# Reading an antibody interface on a DUF1508 protein, side chain by side chain

A lysine stands out on one strand of this target, a positive charge beside a patch of isoleucines, with acidic loops around them. The target is a DUF1508 domain-containing protein from Gammaproteobacteria, and the binders are a ranked series of antibody Fv variants.

The target sequence: MAATFELKTTPEQQFHFTLVDTDGIDLLIGGEYPSRQEAEQAISEVRTGSLMGHLIAAGKVPAGDSFFVIKNGGGEIIAKSQLFSSQMEFDSSLHQVKDNACVAEITDLTTGS

The starting Fv: VH: QVQLQESGPGLVKPSETLSLTCTVSGFSMRGIEFHWVRQAPGKGLEWLGVIYSNGSTTYNTPFTSRLTISVDTSKNQFSLKLSSVTAADTAVYYCARSFIDPIDHWGQGTLVTVSS VL: EIVLTQSPDFQSVTPKEKVTITCRASQSVDTNLHWYQQKPDQSPKLLIKHASKLASGIPSRFSGSGSGTDFTLTINSLEAEDAATYYCQQDFDYPYTFGQGTKLEIK

Folding the sequences together gives this model.
């Protein structure tokens, strides 16, 4: 199943990206960046990090829900999944990220806003 | 611009429930962590709990039996209910958000006084 | 629960001088230690994130250092507008906790 990066602006003129599946479900949620170039650099780092197991980390909140993150080479978290209460959903989303993030195209929604 | 604004009654009687709403704007709630923090007059900051946009919550230990945090993403709101209040619950209540970075935006705060 | 102890509780300082505030954690918080400034009747404002990274819009006279249990906030050339209460905060483990605060006044 294919995945796509969506690039948007916020009302504060920051750039924000998400990686979404074909159903519009967020696989990864990025931060906010002051420039397009910084957001695209972060997307490039997500593509690279999705291929490298030491740049992917899993965590849990105290309630037991799980999530995963993508780190850059400096160890900084640059994207975060949603929370999963099901191991099946966690595994499915992580597989989609590993399979598709490196080749996902960018849909530029900054002009549509 | 990112905004959070608390609203609710400024006066609550002892033993009743304190109820506050935070209305957010200027950002998507998706993936954001929403916090309540309070500050008793002349005192420091006390973290109460967090809610994620999917409704998952974590509360500070002393509040687990009295505190409910909820979210309504269709209204761009999250809320706090603190039951069985006493004078010790008199404080300024802040709503706030975090995501990949720590808490980076705070509401203006609202004073809630618990008094007969 | 991770207790954060700040020092000093209060400090009166001269403009243009260097100010140092410390925060000691009861157990390691790695670099999950953040600094906030709160002026009277205002909300807290993020100054330093992840122990040493300057938050957006914060003047370069503010800096932070440390990891593990011992952390320092430094104001290199104090301005009058820096009179405020400063809090450290950890988000390493739940519950999140704040230090007791350090009040700075200008002489």

Nothing here is measured in a lab: both structures and outcomes come from a prediction model. Numbering runs sequentially along each chain, without an antibody scheme, and binder residues are marked VH or VL. That lysine is target K80. Each round changes the parent sequence, meaning the best design so far.

## What happens with VH R30T and Y52M?

The model finds this variant less likely to bind. In the parent, VH R30 forms a salt bridge with target D26, and VH Y52 rests against target V61 and L83. Losing the charge or the ring could matter, but the variant has no reliable pose to show which.

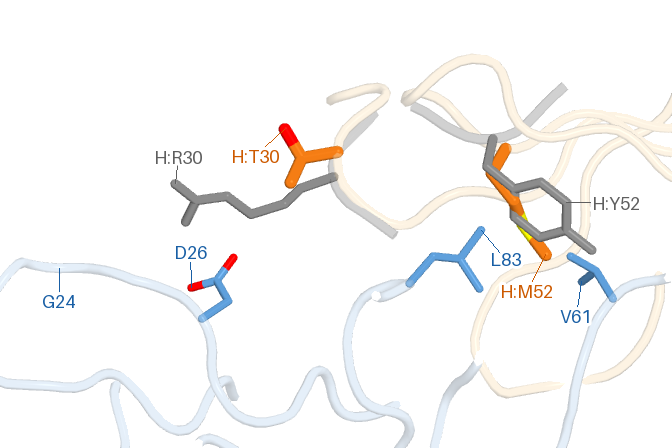
VH R30T and Y52M near target D26, V61 and L83, with old side chains gray, new ones orange and target residues blue. The close-ups each come from a single predicted structure, whose polar contacts are dashed; the text goes by what most predictions agree on, which may be fewer bonds.

## What does VH E33K do?

Predicted binding becomes less likely. VH E33, in CDR-H1, pairs with target K80. The new placement is uncertain, but lysine here plausibly turns attraction into repulsion.

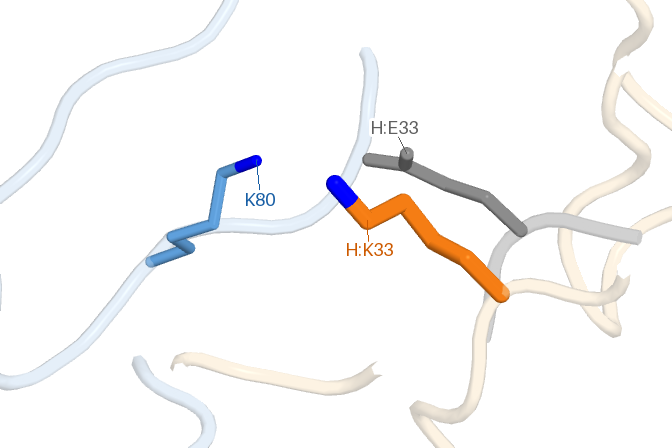
VH E33K beside target K80.

## How do VH R30T and T58I fare?

The modelled chance of binding is about the same, so the parent stays. VH T30 gives up the bridge to target D26, while VH I58 touches target P62 as threonine does, and the pose shifts. The bridge appears dispensable, at least in this pairing.

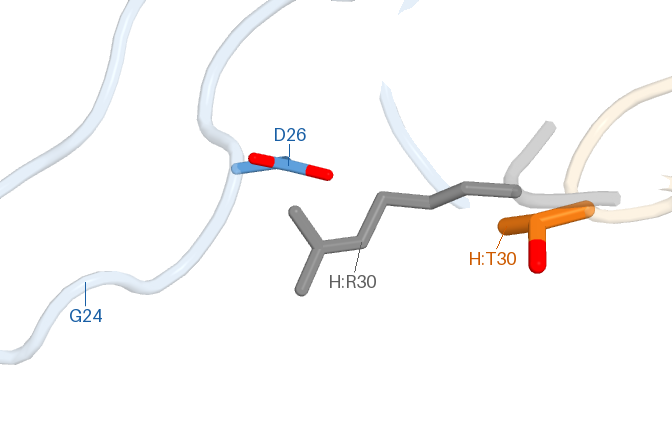
VH R30T near target G24 and D26.

## What about VH N54I and T58F?

This pair is less likely to bind, by the model. In the parent's CDR-H2, VH N54 lies against target L83 and VH T58 against target P62. Bulkier, greasier groups may fit poorly, though no dependable structure confirms it.

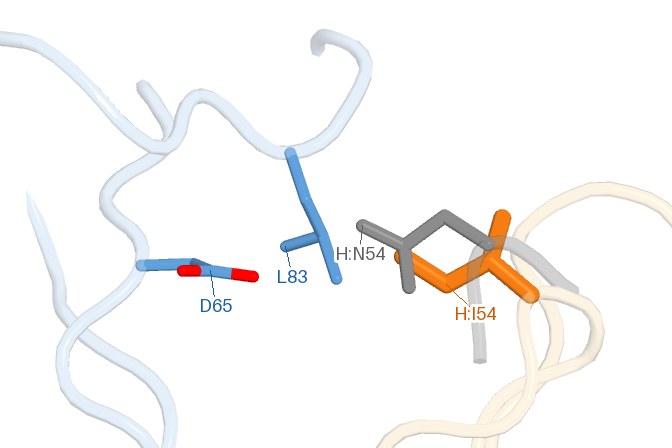
VH N54I near target D65 and L83.

## Where do VH F99S and I100E lead?

They make binding far less likely in the prediction, with no trustworthy pose. The parent's CDR-H3 sets VH F99 against target I29 and K80, and VH I100 against target I77 and I78. A small polar group and an acid probably make poor partners for this largely hydrophobic patch.

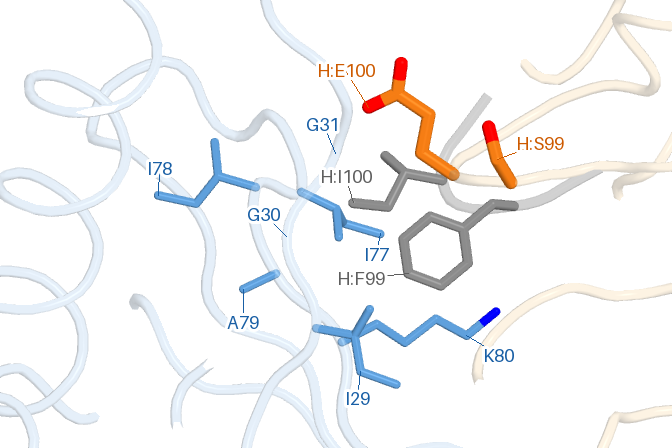
VH F99S and I100E, laid onto the earlier design's pose, near target I29, I77, I78 and K80.

## What follows from VH R30A and R97F?

The model rates binding less likely and cannot place the Fv with confidence. Both changes remove salt bridges, from VH R30 to target D26 and from VH R97 to target E32. The earlier tolerance for losing VH R30 casts suspicion on VH R97F, which is not tested alone.

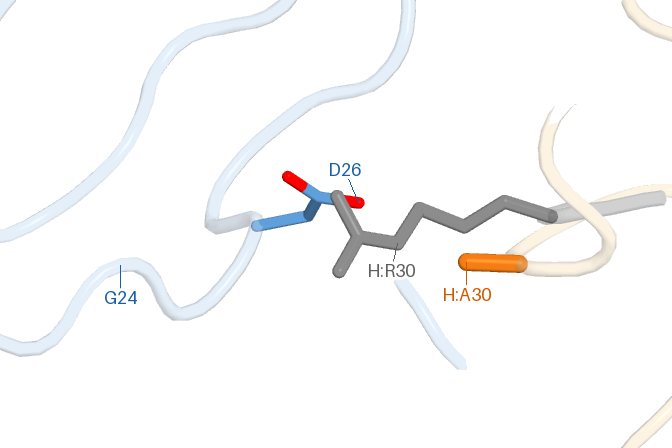
VH R30A near target G24 and D26.

## How do VH E33D and T58R compare?

Together they lower the predicted likelihood of binding. One shortens the acid facing target K80, and the other puts a long, charged side chain where threonine meets target P62. Without a reliable pose, neither can be singled out.

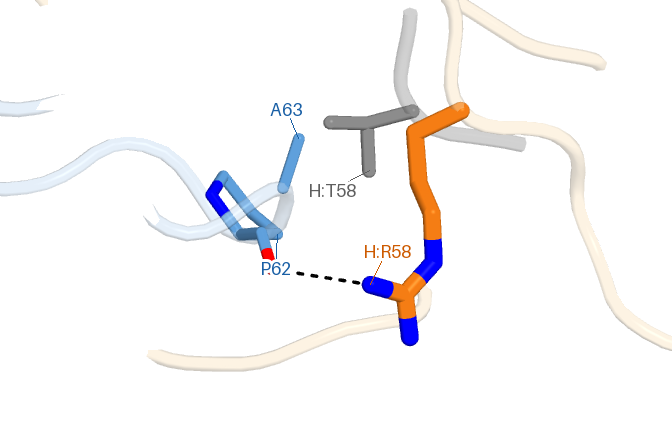
VH T58R near target P62 and A63.

## What is the effect of VH G26W?

By the model, the Fv is far more likely to bind, and it becomes the parent sequence. Glycine only grazes target P11. Tryptophan spreads over target T9, T10, P11 and H16 and hydrogen-bonds to the T9 backbone, so added surface is a likely explanation. The pose also shifts, bringing VH Q3 to target P11 and E12 and separating VH R30 from target D26.

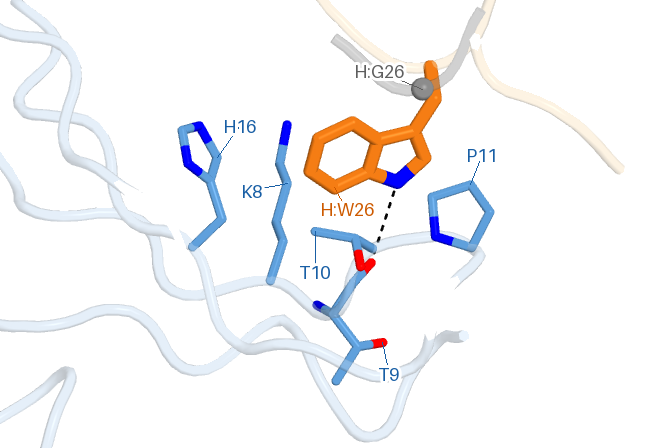
VH G26W near target T9, T10, P11 and H16, with the old binder laid onto the new pose.

## What comes of VH F99L?

Binding is about as likely as before in the model, and the change is not kept. Leucine meets target I29 and K80 just as phenylalanine does, suggesting that hydrophobic bulk serves here without an aromatic ring.

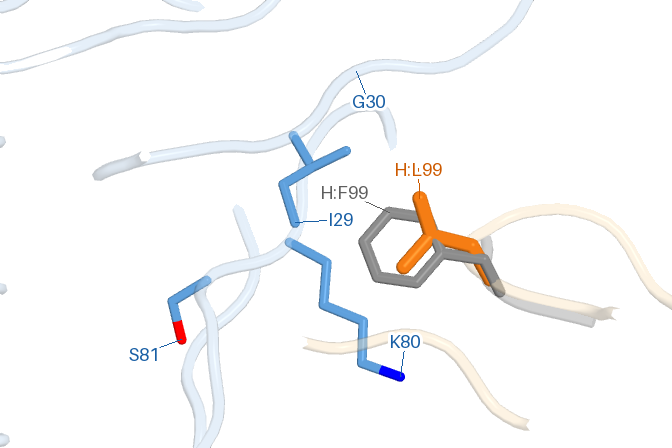
VH F99L near target I29 and K80.

## How does VH I100M fare?

The prediction makes this variant far less likely to bind. VH I100 sits against target G30, I77, A79 and K80, and methionine keeps most of these, trading K80 for I78. Such similar contacts do not explain the large drop. Isoleucine's stiffer, branched shape may suit the patch better.

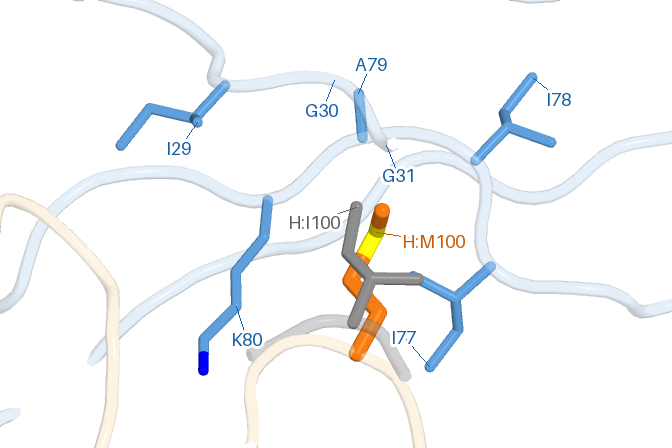
VH I100M among target G30, I77, I78, A79 and K80.

## What do VH S56T and VL K53T do?

They leave the Fv less likely to bind, according to the model. VH S56 hydrogen-bonds to the backbone of target P62, whereas threonine turns to target D65. VL T53 loses the lysine's salt bridge to target E76 and finds no lasting partner. Either difference could be responsible.

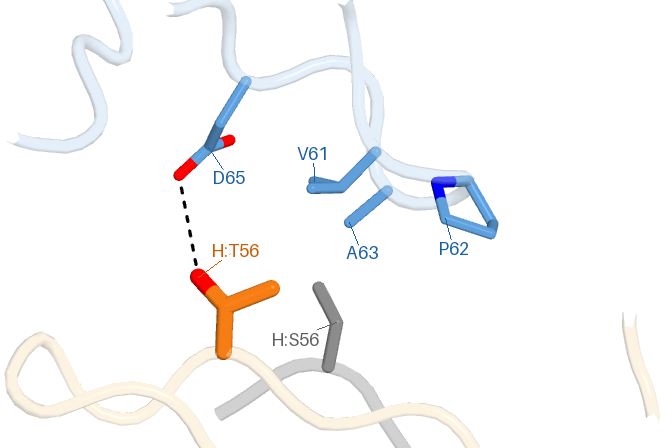
VH S56T near target P62 and D65.

## What happens with VH S56T and D101S?

The computed likelihood of binding falls. In a shifted pose, VH T56 leaves target P62 for D65 and L83, while VH position 101 has no stable contact before or after. VH S56T is common to this round and the previous one, which implicates it without isolating it.

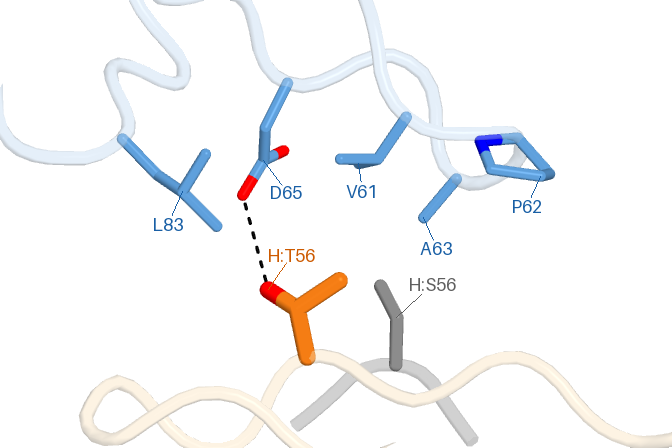
VH S56T near target P62, D65 and L83.

## What about VH T58I and VL Y94I?

The model sees essentially no change in the chance of binding, so neither is kept. VH I58 meets target P62 more fully than threonine does, and VL position 94 makes no consistent contact either way. Extra contact at that proline seems to buy little.

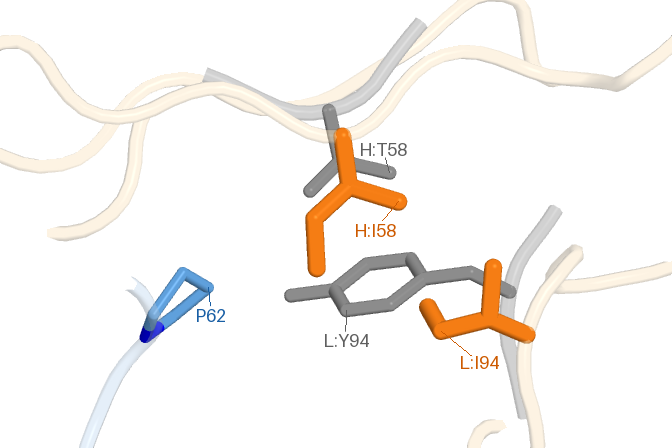
VH T58I and VL Y94I with target P62.

## Where do VH G31N and F99L lead?

This variant is more likely to bind, by the model, and both changes enter the parent sequence. VH G31 only brushes target K80 and L83, but asparagine hydrogen-bonds to target D26 and leans on I29. VH L99 keeps target I29 and moves from K80 to target G31 and E32.

As the pose shifts, VH W26 loses target T10 and H16. VH R30 regains target D26 but also nears the like-charged target K8. Since VH F99L alone is neutral on the same parent, the gain probably comes from the asparagine, perhaps helped by the leucine.

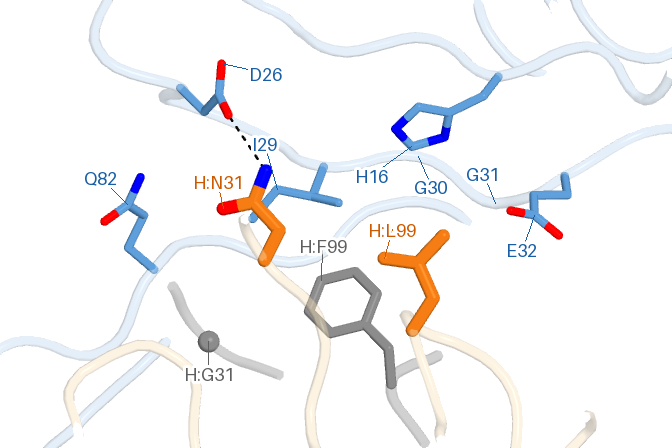
VH G31N and F99L near target D26, I29, G31 and E32.

## What does VH E33D do alone?

Modelled binding becomes more likely, and the change is carried forward. Aspartate keeps the salt bridge to target K80, while VH L99 gains target H16 and VH R30 moves clear of target K8. The shorter acid may let the loops settle more comfortably. Its earlier result alongside VH T58R could reflect that arginine or the different parent.

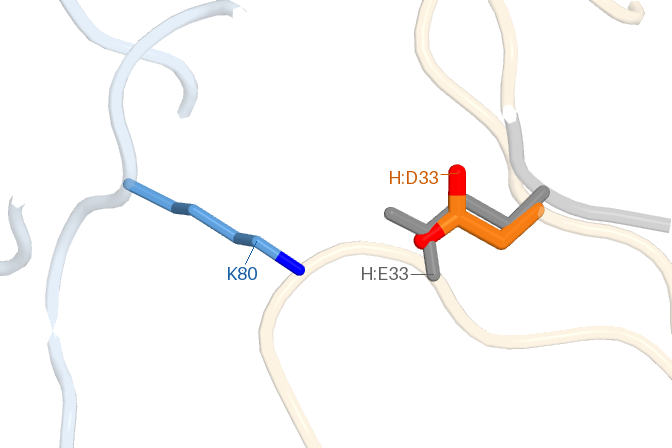
VH E33D beside target K80.

## How do VH W26G and D101S compare?

The model judges the pair more likely to bind, and both join the parent sequence. By now VH W26 only skims target P11, as glycine does, so removing the ring may cost little. VH D101 lies near target E76, acid against acid, whereas neutral serine lightly touches target I77.

Relief of that repulsion is plausible, but the changes are not separated, and other contacts move too. VH V2 and VL T31 gain hydrogen bonds to target E12 and G75, respectively. CDR-H2 loses its bonds to target D65, and VL K53 its bridge to target E76.

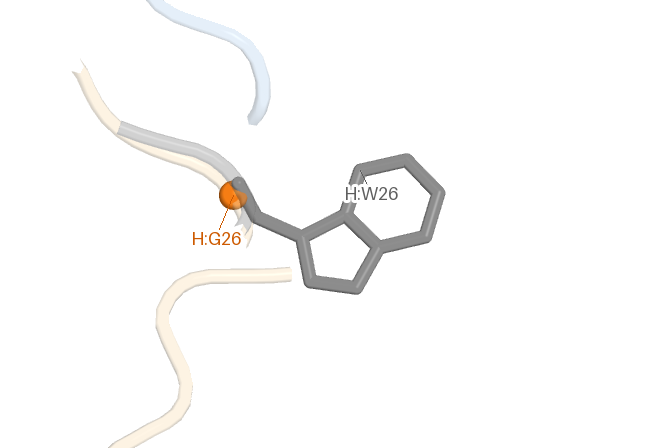
VH W26G, with no target residue close enough to draw.

## What is the effect of VH G26S?

The predicted likelihood of binding holds about level, and glycine stays. Serine likewise makes only glancing contact with target P11. VH V2 lets go of target E12, at no evident cost.

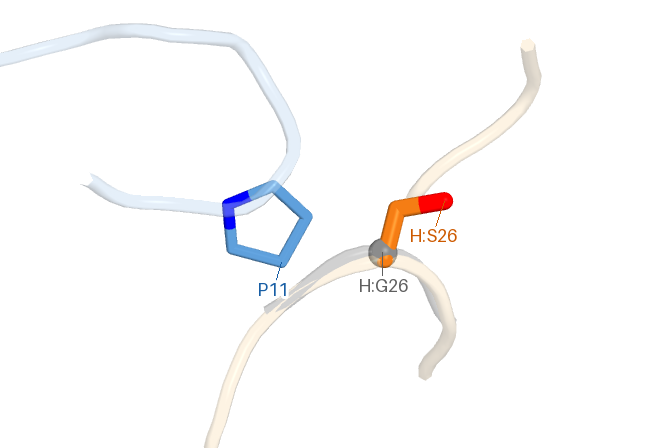
VH G26S near target P11.

## VH G31N, E33D, F99L and D101S together

The best design carries these four changes and, by the model, is far more likely to bind than the start, with a confidently predicted interface.

Its sequence: VH: QVQLQESGPGLVKPSETLSLTCTVSGFSMRNIDFHWVRQAPGKGLEWLGVIYSNGSTTYNTPFTSRLTISVDTSKNQFSLKLSSVTAADTAVYYCARSLISPIDHWGQGTLVTVSS VL: EIVLTQSPDFQSVTPKEKVTITCRASQSVDTNLHWYQQKPDQSPKLLIKHASKLASGIPSRFSGSGSGTDFTLTINSLEAEDAATYYCQQDFDYPYTFGQGTKLEIK

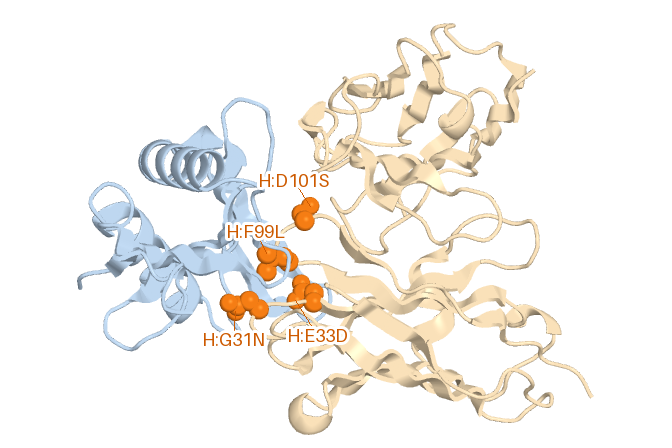
The whole final complex, with the target pale blue, the binder pale orange and side chains that differ from the start as orange spheres.

## What this target wants

The predictions favor a hydrophobic CDR-H3 tip over target I29, I77 and I78. Isoleucine is strongly preferred to methionine at VH 100, while VH 99 accepts leucine or phenylalanine.

Around that core, they favor matched polar groups: an acid at VH 33 for target K80, preferably aspartate in the later pose, and asparagine at VH 31 for target D26 and Q82. The best design also retains VH R97 against target E32 and VH Y52 over target V61 and L83, though these are tested only in paired changes. Near target E76, it offers a salt bridge from VL K49 and an uncharged serine at VH 101. Tryptophan at VH 26 appears useful only when the pose gives it a surface to cover.

The predictions argue most directly against lysine at VH 33, methionine at VH 100 and a polar, acidic CDR-H3 tip. More tentatively, they disfavor threonine at VH 56, and they show no reward for added bulk at VH 58.